An aspartate sits on a strand of the target, a DUF6916 domain-containing protein from Sphingomonas, where the CDR3 loop of a nanobody meets it. All structures and binding outcomes here are computed, not measured.

Target: MTELLTSAMFTPHIGSAFSVRMHEYEDVLTLVEVGDLPHGLPSEAREPFTLLFKGASTSILFDQQILALEHPVLGVTEIMLTPCGRDSGGGCFHYEAVFN

Starting nanobody: DVQLVESGGGLVQPGGSLRLSCAASGRTVSTYNMGWFRQAPGKEREFVVAIRSSGIALDAVSLEGRFTISRDNAKNTVYLQINSLRPEDTAVYYCASGRAGSGFGLILNRGFDYWGQGTLVTVSS

Predicted structure:
């Protein structure tokens, strides 16, 4: 049973690492921003928000999919992540999660 | 009143470079999210590059690092540097601005609330 995720659950953990495992490899996603979604339709249970993650890998890109993210305080959370960009000069990939 | 005015578009040769400018008023480019999008004929508008108010600068993965955003805070202007131009880069390029604290919302195009009128870049073949 999945509880409703809110921005308030993540805001205290900006800058912290979330581990991701998928099949035969792993990455570490650092939470870098928690943002709102202007012009969104807030649900009865939460305001719309986004998470921006920075991956550690410079060579492996996750396609859009649901990933299980492990965090020492939040436990395991399954989140749909979408690649949204890369640091200039071939740096790390960033991923956005959108919660309506 | 927020206004974003793009300039620098024109006709360029494949393999060339071009620098677009976006002069902003009503918002400070150093404290708001700023970005560039483009729309080719017959296609949806797509993300190109952005710089967050935090200083994080990201480019679209599909564009292979050929597009770079920068800003000049004294002139309240952002720039788009386009290198190694290809015919498929032909599009109208839009400058956009979003509130600090807004997410990208790239799929939903919701993180940017002010848009310029665009400047046309044509890459001849």

Numbering runs sequentially along each chain, not by an antibody scheme. Every mutation is made in the nanobody, on the best design so far.

## Design 1: G111P

Gly111 in CDR3 has no steady target contact. Is G111P predicted to strengthen or weaken binding?

Prediction: It weakens binding. Proline only grazes the target's Leu37 and Pro38, while the binder's Phe104 loses contact with the target's Leu52 and Glu96. The rigid ring may distort the loop.

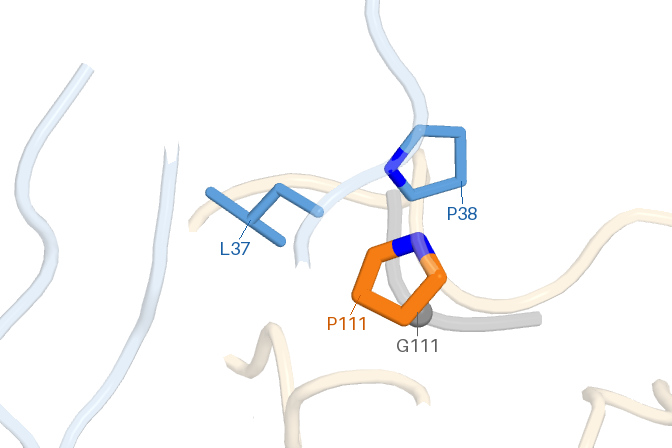
G111P beside the target's Leu37 and Pro38, with the old side chain gray, the new one orange and target residues blue. The close-ups each come from a single predicted structure, whose polar contacts are dashed; the text counts only contacts that most of the models share.

## Design 2: I56K

Ile56 in CDR2 packs against the target's Val32 and Glu33. How does I56K compare with the best design so far?

Prediction: It probably falls far short. No reliable binding pose emerges. Despite the nearby acid, lysine seems a poor substitute for compact hydrophobic packing.

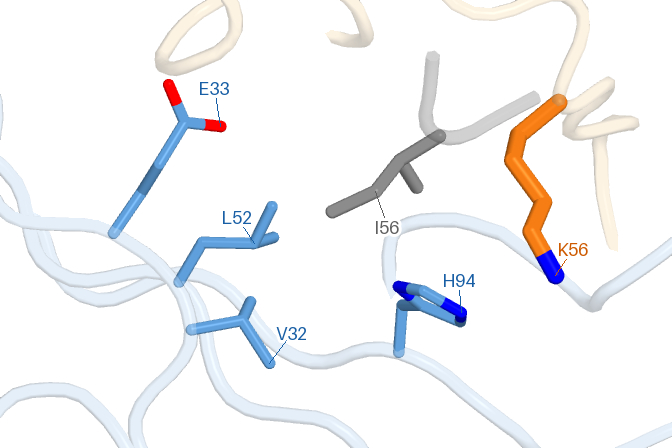
I56K with the target's Val32, Glu33, Leu52 and His94.

## Design 3: R52D

Arg52 in CDR2 forms a salt bridge with the target's Glu33. Is R52D better, worse or equivalent?

Prediction: Worse. The binder's placement becomes uncertain, likely because an attractive charge pair turns repulsive.

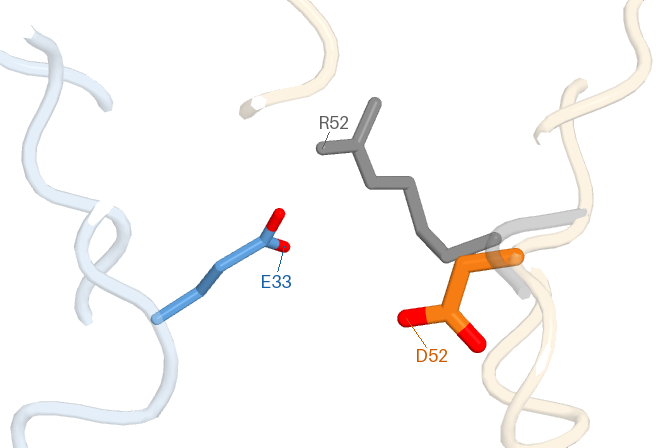
R52D with the target's Glu33.

## Design 4: D113S

Asp113 in CDR3 just brushes the target's His39. Does D113S improve binding?

Prediction: No, it is expected to bind worse. The complex has no dependable pose, which losing so light a contact does not explain.

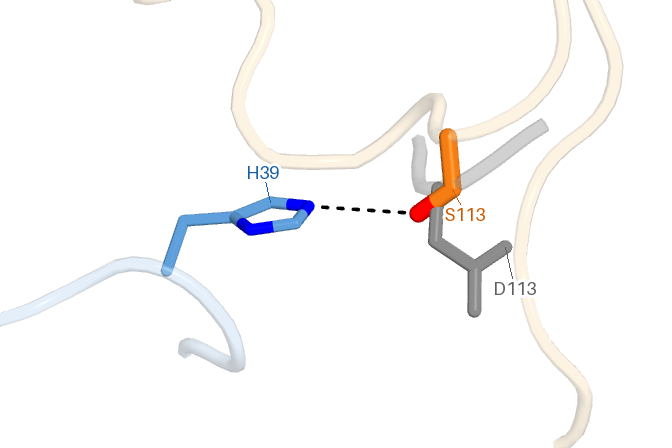
D113S with the target's His39.

## Design 5: S102R

Ser102 in CDR3 hydrogen-bonds to the target's Asp36 and rests against Pro38. Should S102R strengthen or weaken binding?

Prediction: It should strengthen binding greatly. Arginine forms a salt bridge with Asp36 and packs against both Leu37 and Pro38. The binder's Arg110 also gains a hydrogen bond to the Pro38 backbone. Arginine probably suits this spot because its charged tip pairs with the acid while its long stem covers nonpolar residues. S102R is carried forward.

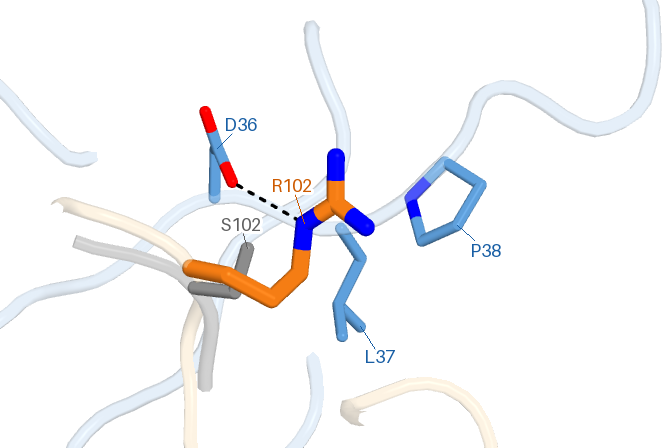
S102R with the target's Asp36, Leu37 and Pro38.

## Design 6: R52W

Arg52 now packs against the target's Glu33 as well as pairing with its charge. How does R52W compare with the best design so far?

Prediction: It probably does far worse. No convincing pose is found, suggesting that aromatic bulk cannot replace the positive charge.

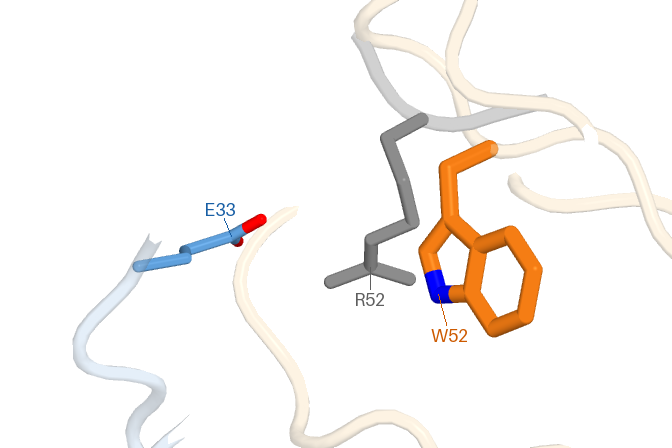
R52W with the target's Glu33.

## Design 7: R99N

Arg99 in CDR3 makes a salt bridge with the target's Asp36. Is R99N better, worse or equivalent?

Prediction: Much worse. Asparagine, short and neutral, holds no steady target contact. Asp36 apparently needs this partner even with the binder's Arg102 present.

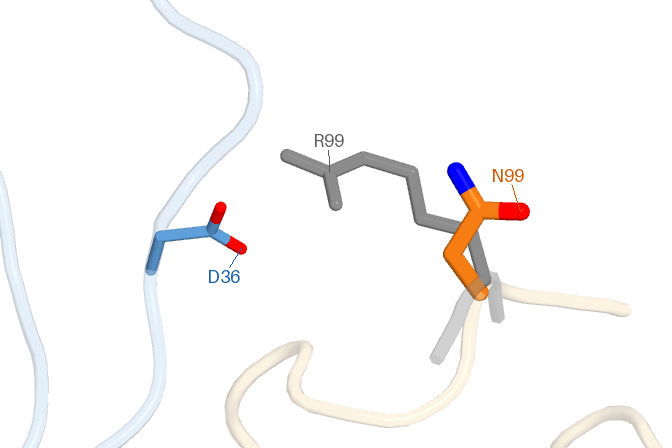
R99N with the target's Asp36.

## Design 8: L58R

Leu58 in CDR2 lies against the target's His94. Does L58R improve binding?

Prediction: No, modelled binding is far weaker. The pose becomes unreliable. Arginine may be too long and polar here, and the target's nearby Arg86 could repel it.

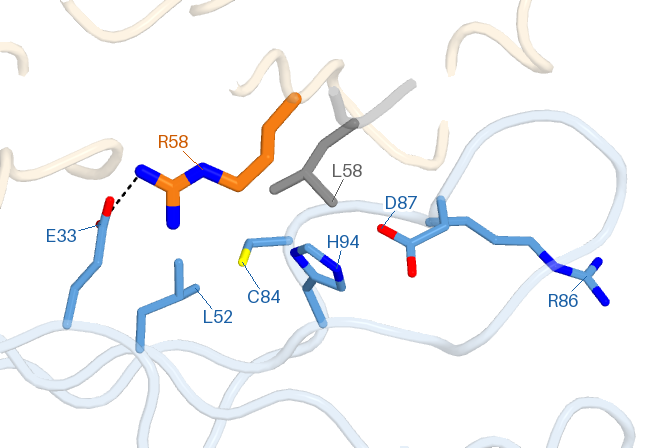
L58R with the target's Glu33, Leu52, Cys84, Arg86, Asp87 and His94.

## Design 9: R52N

Arg52 meets the target's Glu33 through both packing and a salt bridge. Is R52N predicted to strengthen or weaken binding?

Prediction: It weakens binding sharply. Asparagine hydrogen-bonds to Glu33, but the binder's Gly101 loses its backbone bond to Asp36, and Arg102 leaves Leu37 and Pro38. A neutral hydrogen bond seems too little to keep the nanobody seated.

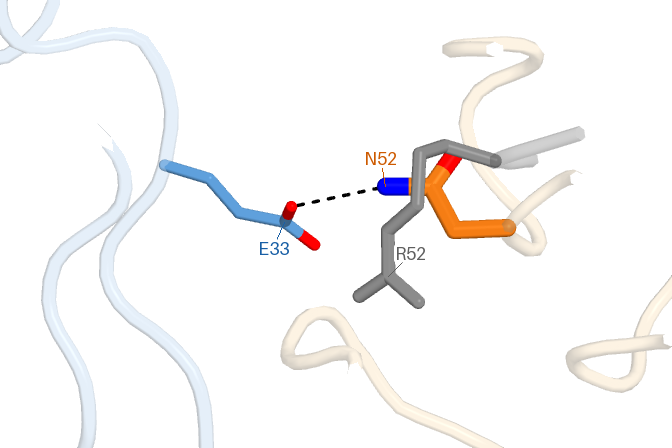
R52N with the target's Glu33.

## Design 10: D59T

Asp59 in CDR2 shares a backbone-to-backbone hydrogen bond with the target's Arg86 and touches Ser88. How does D59T compare with the best design so far?

Prediction: It probably does better. Threonine keeps the backbone bond but drops the Ser88 contact, and the binder's Val61 leaves the target's Phe93. These contacts do not explain the gain, though removing a negative charge near the target's Asp87 may help. D59T is carried forward alongside S102R.

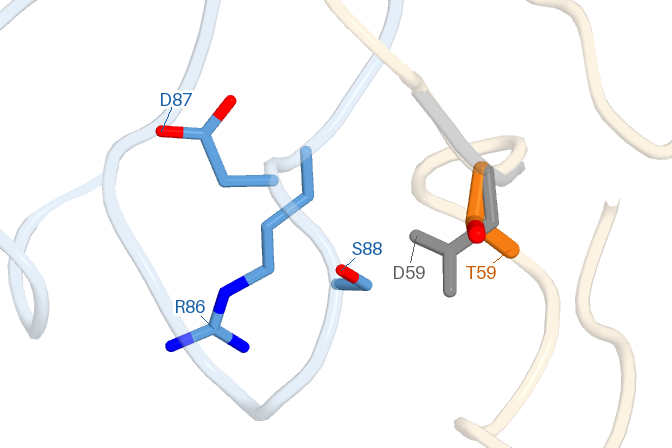
D59T with the target's Arg86, Asp87 and Ser88.

## Design 11: G105M

Gly105 in CDR3 hydrogen-bonds through its backbone to the target's Glu96. Is G105M better, worse or equivalent?

Prediction: Worse. Methionine keeps that bond and adds packing against the target's Leu37. However, the binder's Leu106 loses its bond to Glu96 as Phe104 gains one, and Ile107 leaves the target's Thr82. Making room for a side chain seems to shift the loop.

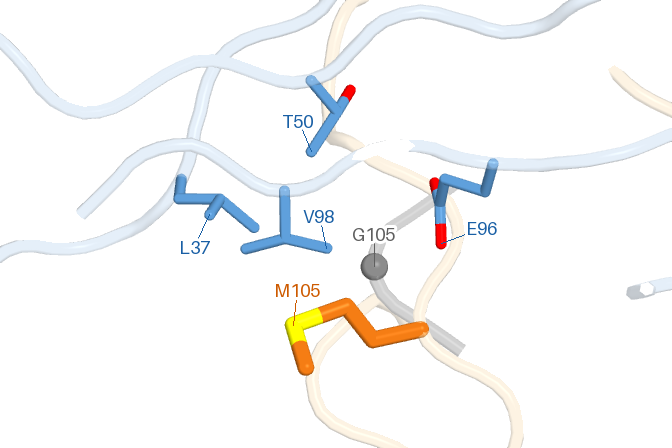
G105M with the target's Leu37, Thr50, Glu96 and Val98.

## Design 12: G103R

Gly103 in CDR3 bonds backbone to backbone with the target's Asp36. Does G103R improve binding?

Prediction: No, computed binding is much weaker. No trustworthy pose remains. Such close backbone contact probably leaves no space for arginine, however favorable its charge.

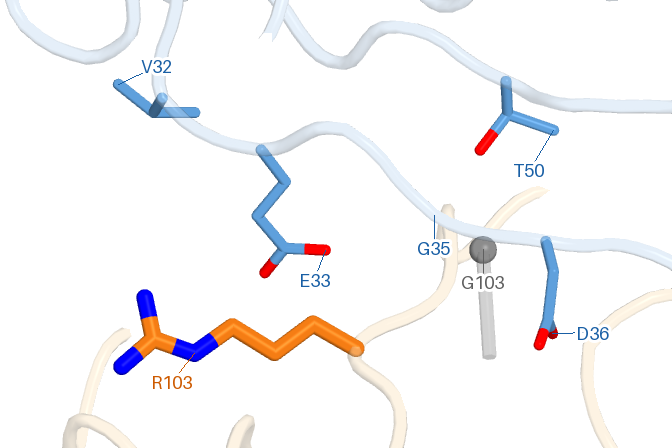
G103R laid onto the earlier design's pose, with the target's Val32, Glu33, Gly35, Asp36 and Thr50.

## Design 13: R110G

Arg110 in CDR3 packs against the target's Leu37 and hydrogen-bonds to Asn100 and the Pro38 backbone. Should R110G strengthen or weaken binding?

Prediction: It should weaken binding greatly. Glycine keeps none of these contacts, and the binder's Ile107 comes away from Thr82. The long arginine likely anchors this side of the loop.

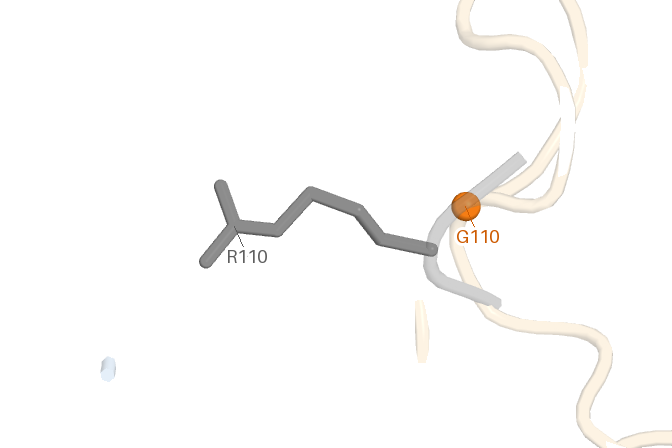
R110G, with the old binder laid onto the new pose and no target residue close enough to draw.

## Design 14: G105F

Gly105 reaches the target's Glu96 through its backbone. How does G105F compare with the best design so far?

Prediction: It probably does far worse. Phenylalanine keeps the bond and packs against the target's Thr82, Glu96 and Val98. Yet the binder's Leu106 and Ile107 lose the same contacts as with methionine, and Arg102 leaves Leu37. The bulkier ring appears to disrupt the loop further.

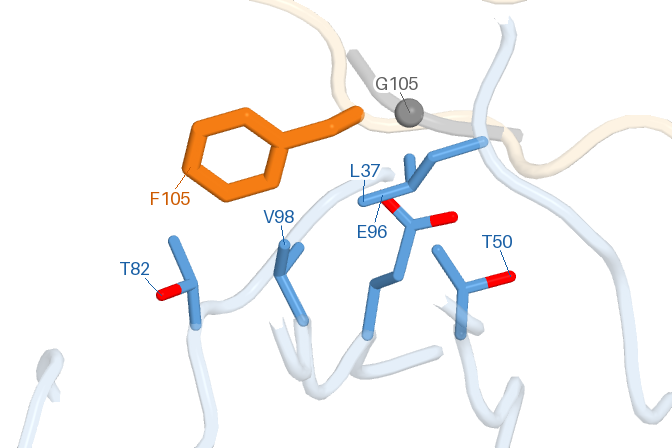
G105F with the target's Leu37, Thr50, Thr82, Glu96 and Val98.

## Design 15: R52L

Arg52 supplies CDR2's salt bridge to the target's Glu33. Is R52L better, worse or equivalent?

Prediction: Much worse. The new leucine only skims the target's own Leu52, and the binder's Arg99, Gly101 and Arg102 lose their bonds to Asp36. Acidic, aromatic, polar and aliphatic replacements all fare worse here, suggesting that arginine's charge and reach help position the whole interface.

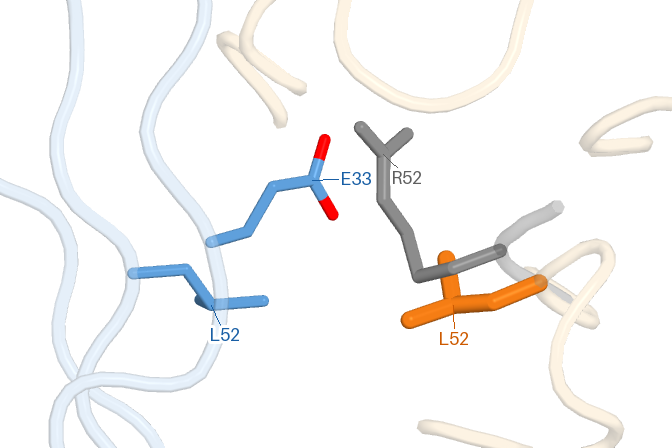
R52L with the target's Glu33 and Leu52.

## Design 16: R99Y

Arg99 pairs its charge with the target's Asp36. Does R99Y improve binding?

Prediction: No, it is expected to bind far worse. Tyrosine packs against the target's Pro38, but the salt bridge disappears, as do the backbone bonds from the binder's Gly101 and Gly103 to Asp36. As with asparagine, the missing charge is the likely cause.

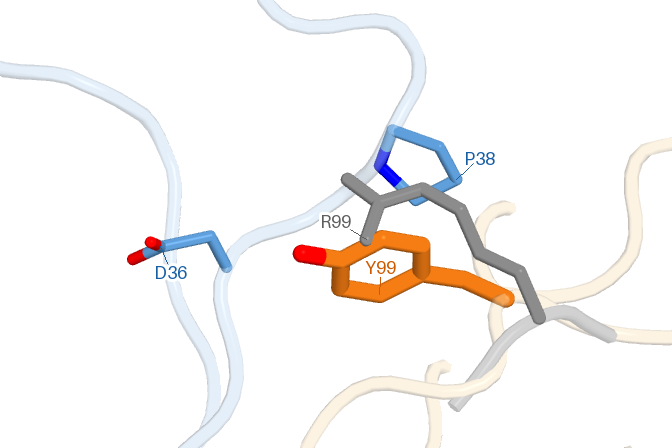
R99Y with the target's Asp36 and Pro38.

## What the target wants

The best design overall carries S102R and D59T. It has a confidently modelled interface and is predicted to bind far better than the starting nanobody.

Final nanobody: DVQLVESGGGLVQPGGSLRLSCAASGRTVSTYNMGWFRQAPGKEREFVVAIRSSGIALTAVSLEGRFTISRDNAKNTVYLQINSLRPEDTAVYYCASGRAGRGFGLILNRGFDYWGQGTLVTVSS

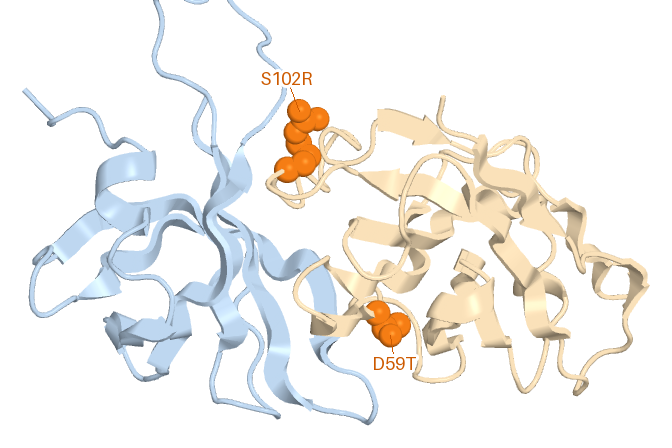
The final complex, with the target pale blue, the binder pale orange and the side chains that differ from the start as orange spheres.

The predictions favor long, positive side chains facing the target's acids: Arg52 for Glu33, and Arg99 and Arg102 for Asp36. They also favor Arg110 reaching Leu37, Pro38 and Asn100, hydrophobic Ile56 and Leu58 against Val32 and His94, and threonine over aspartate at binder position 59, beside Arg86. The binder's Phe104, Leu106 and Ile107 cover the target's Cys84 and Thr82, though no alternatives are tested.

Glycine is favored at binder positions 103 and 105, where the backbone itself bonds to Asp36 and Glu96. The predictions argue against adding bulk there, placing positive charge at 56 or 58, removing the interface arginines, or introducing proline at 111 or serine at 113.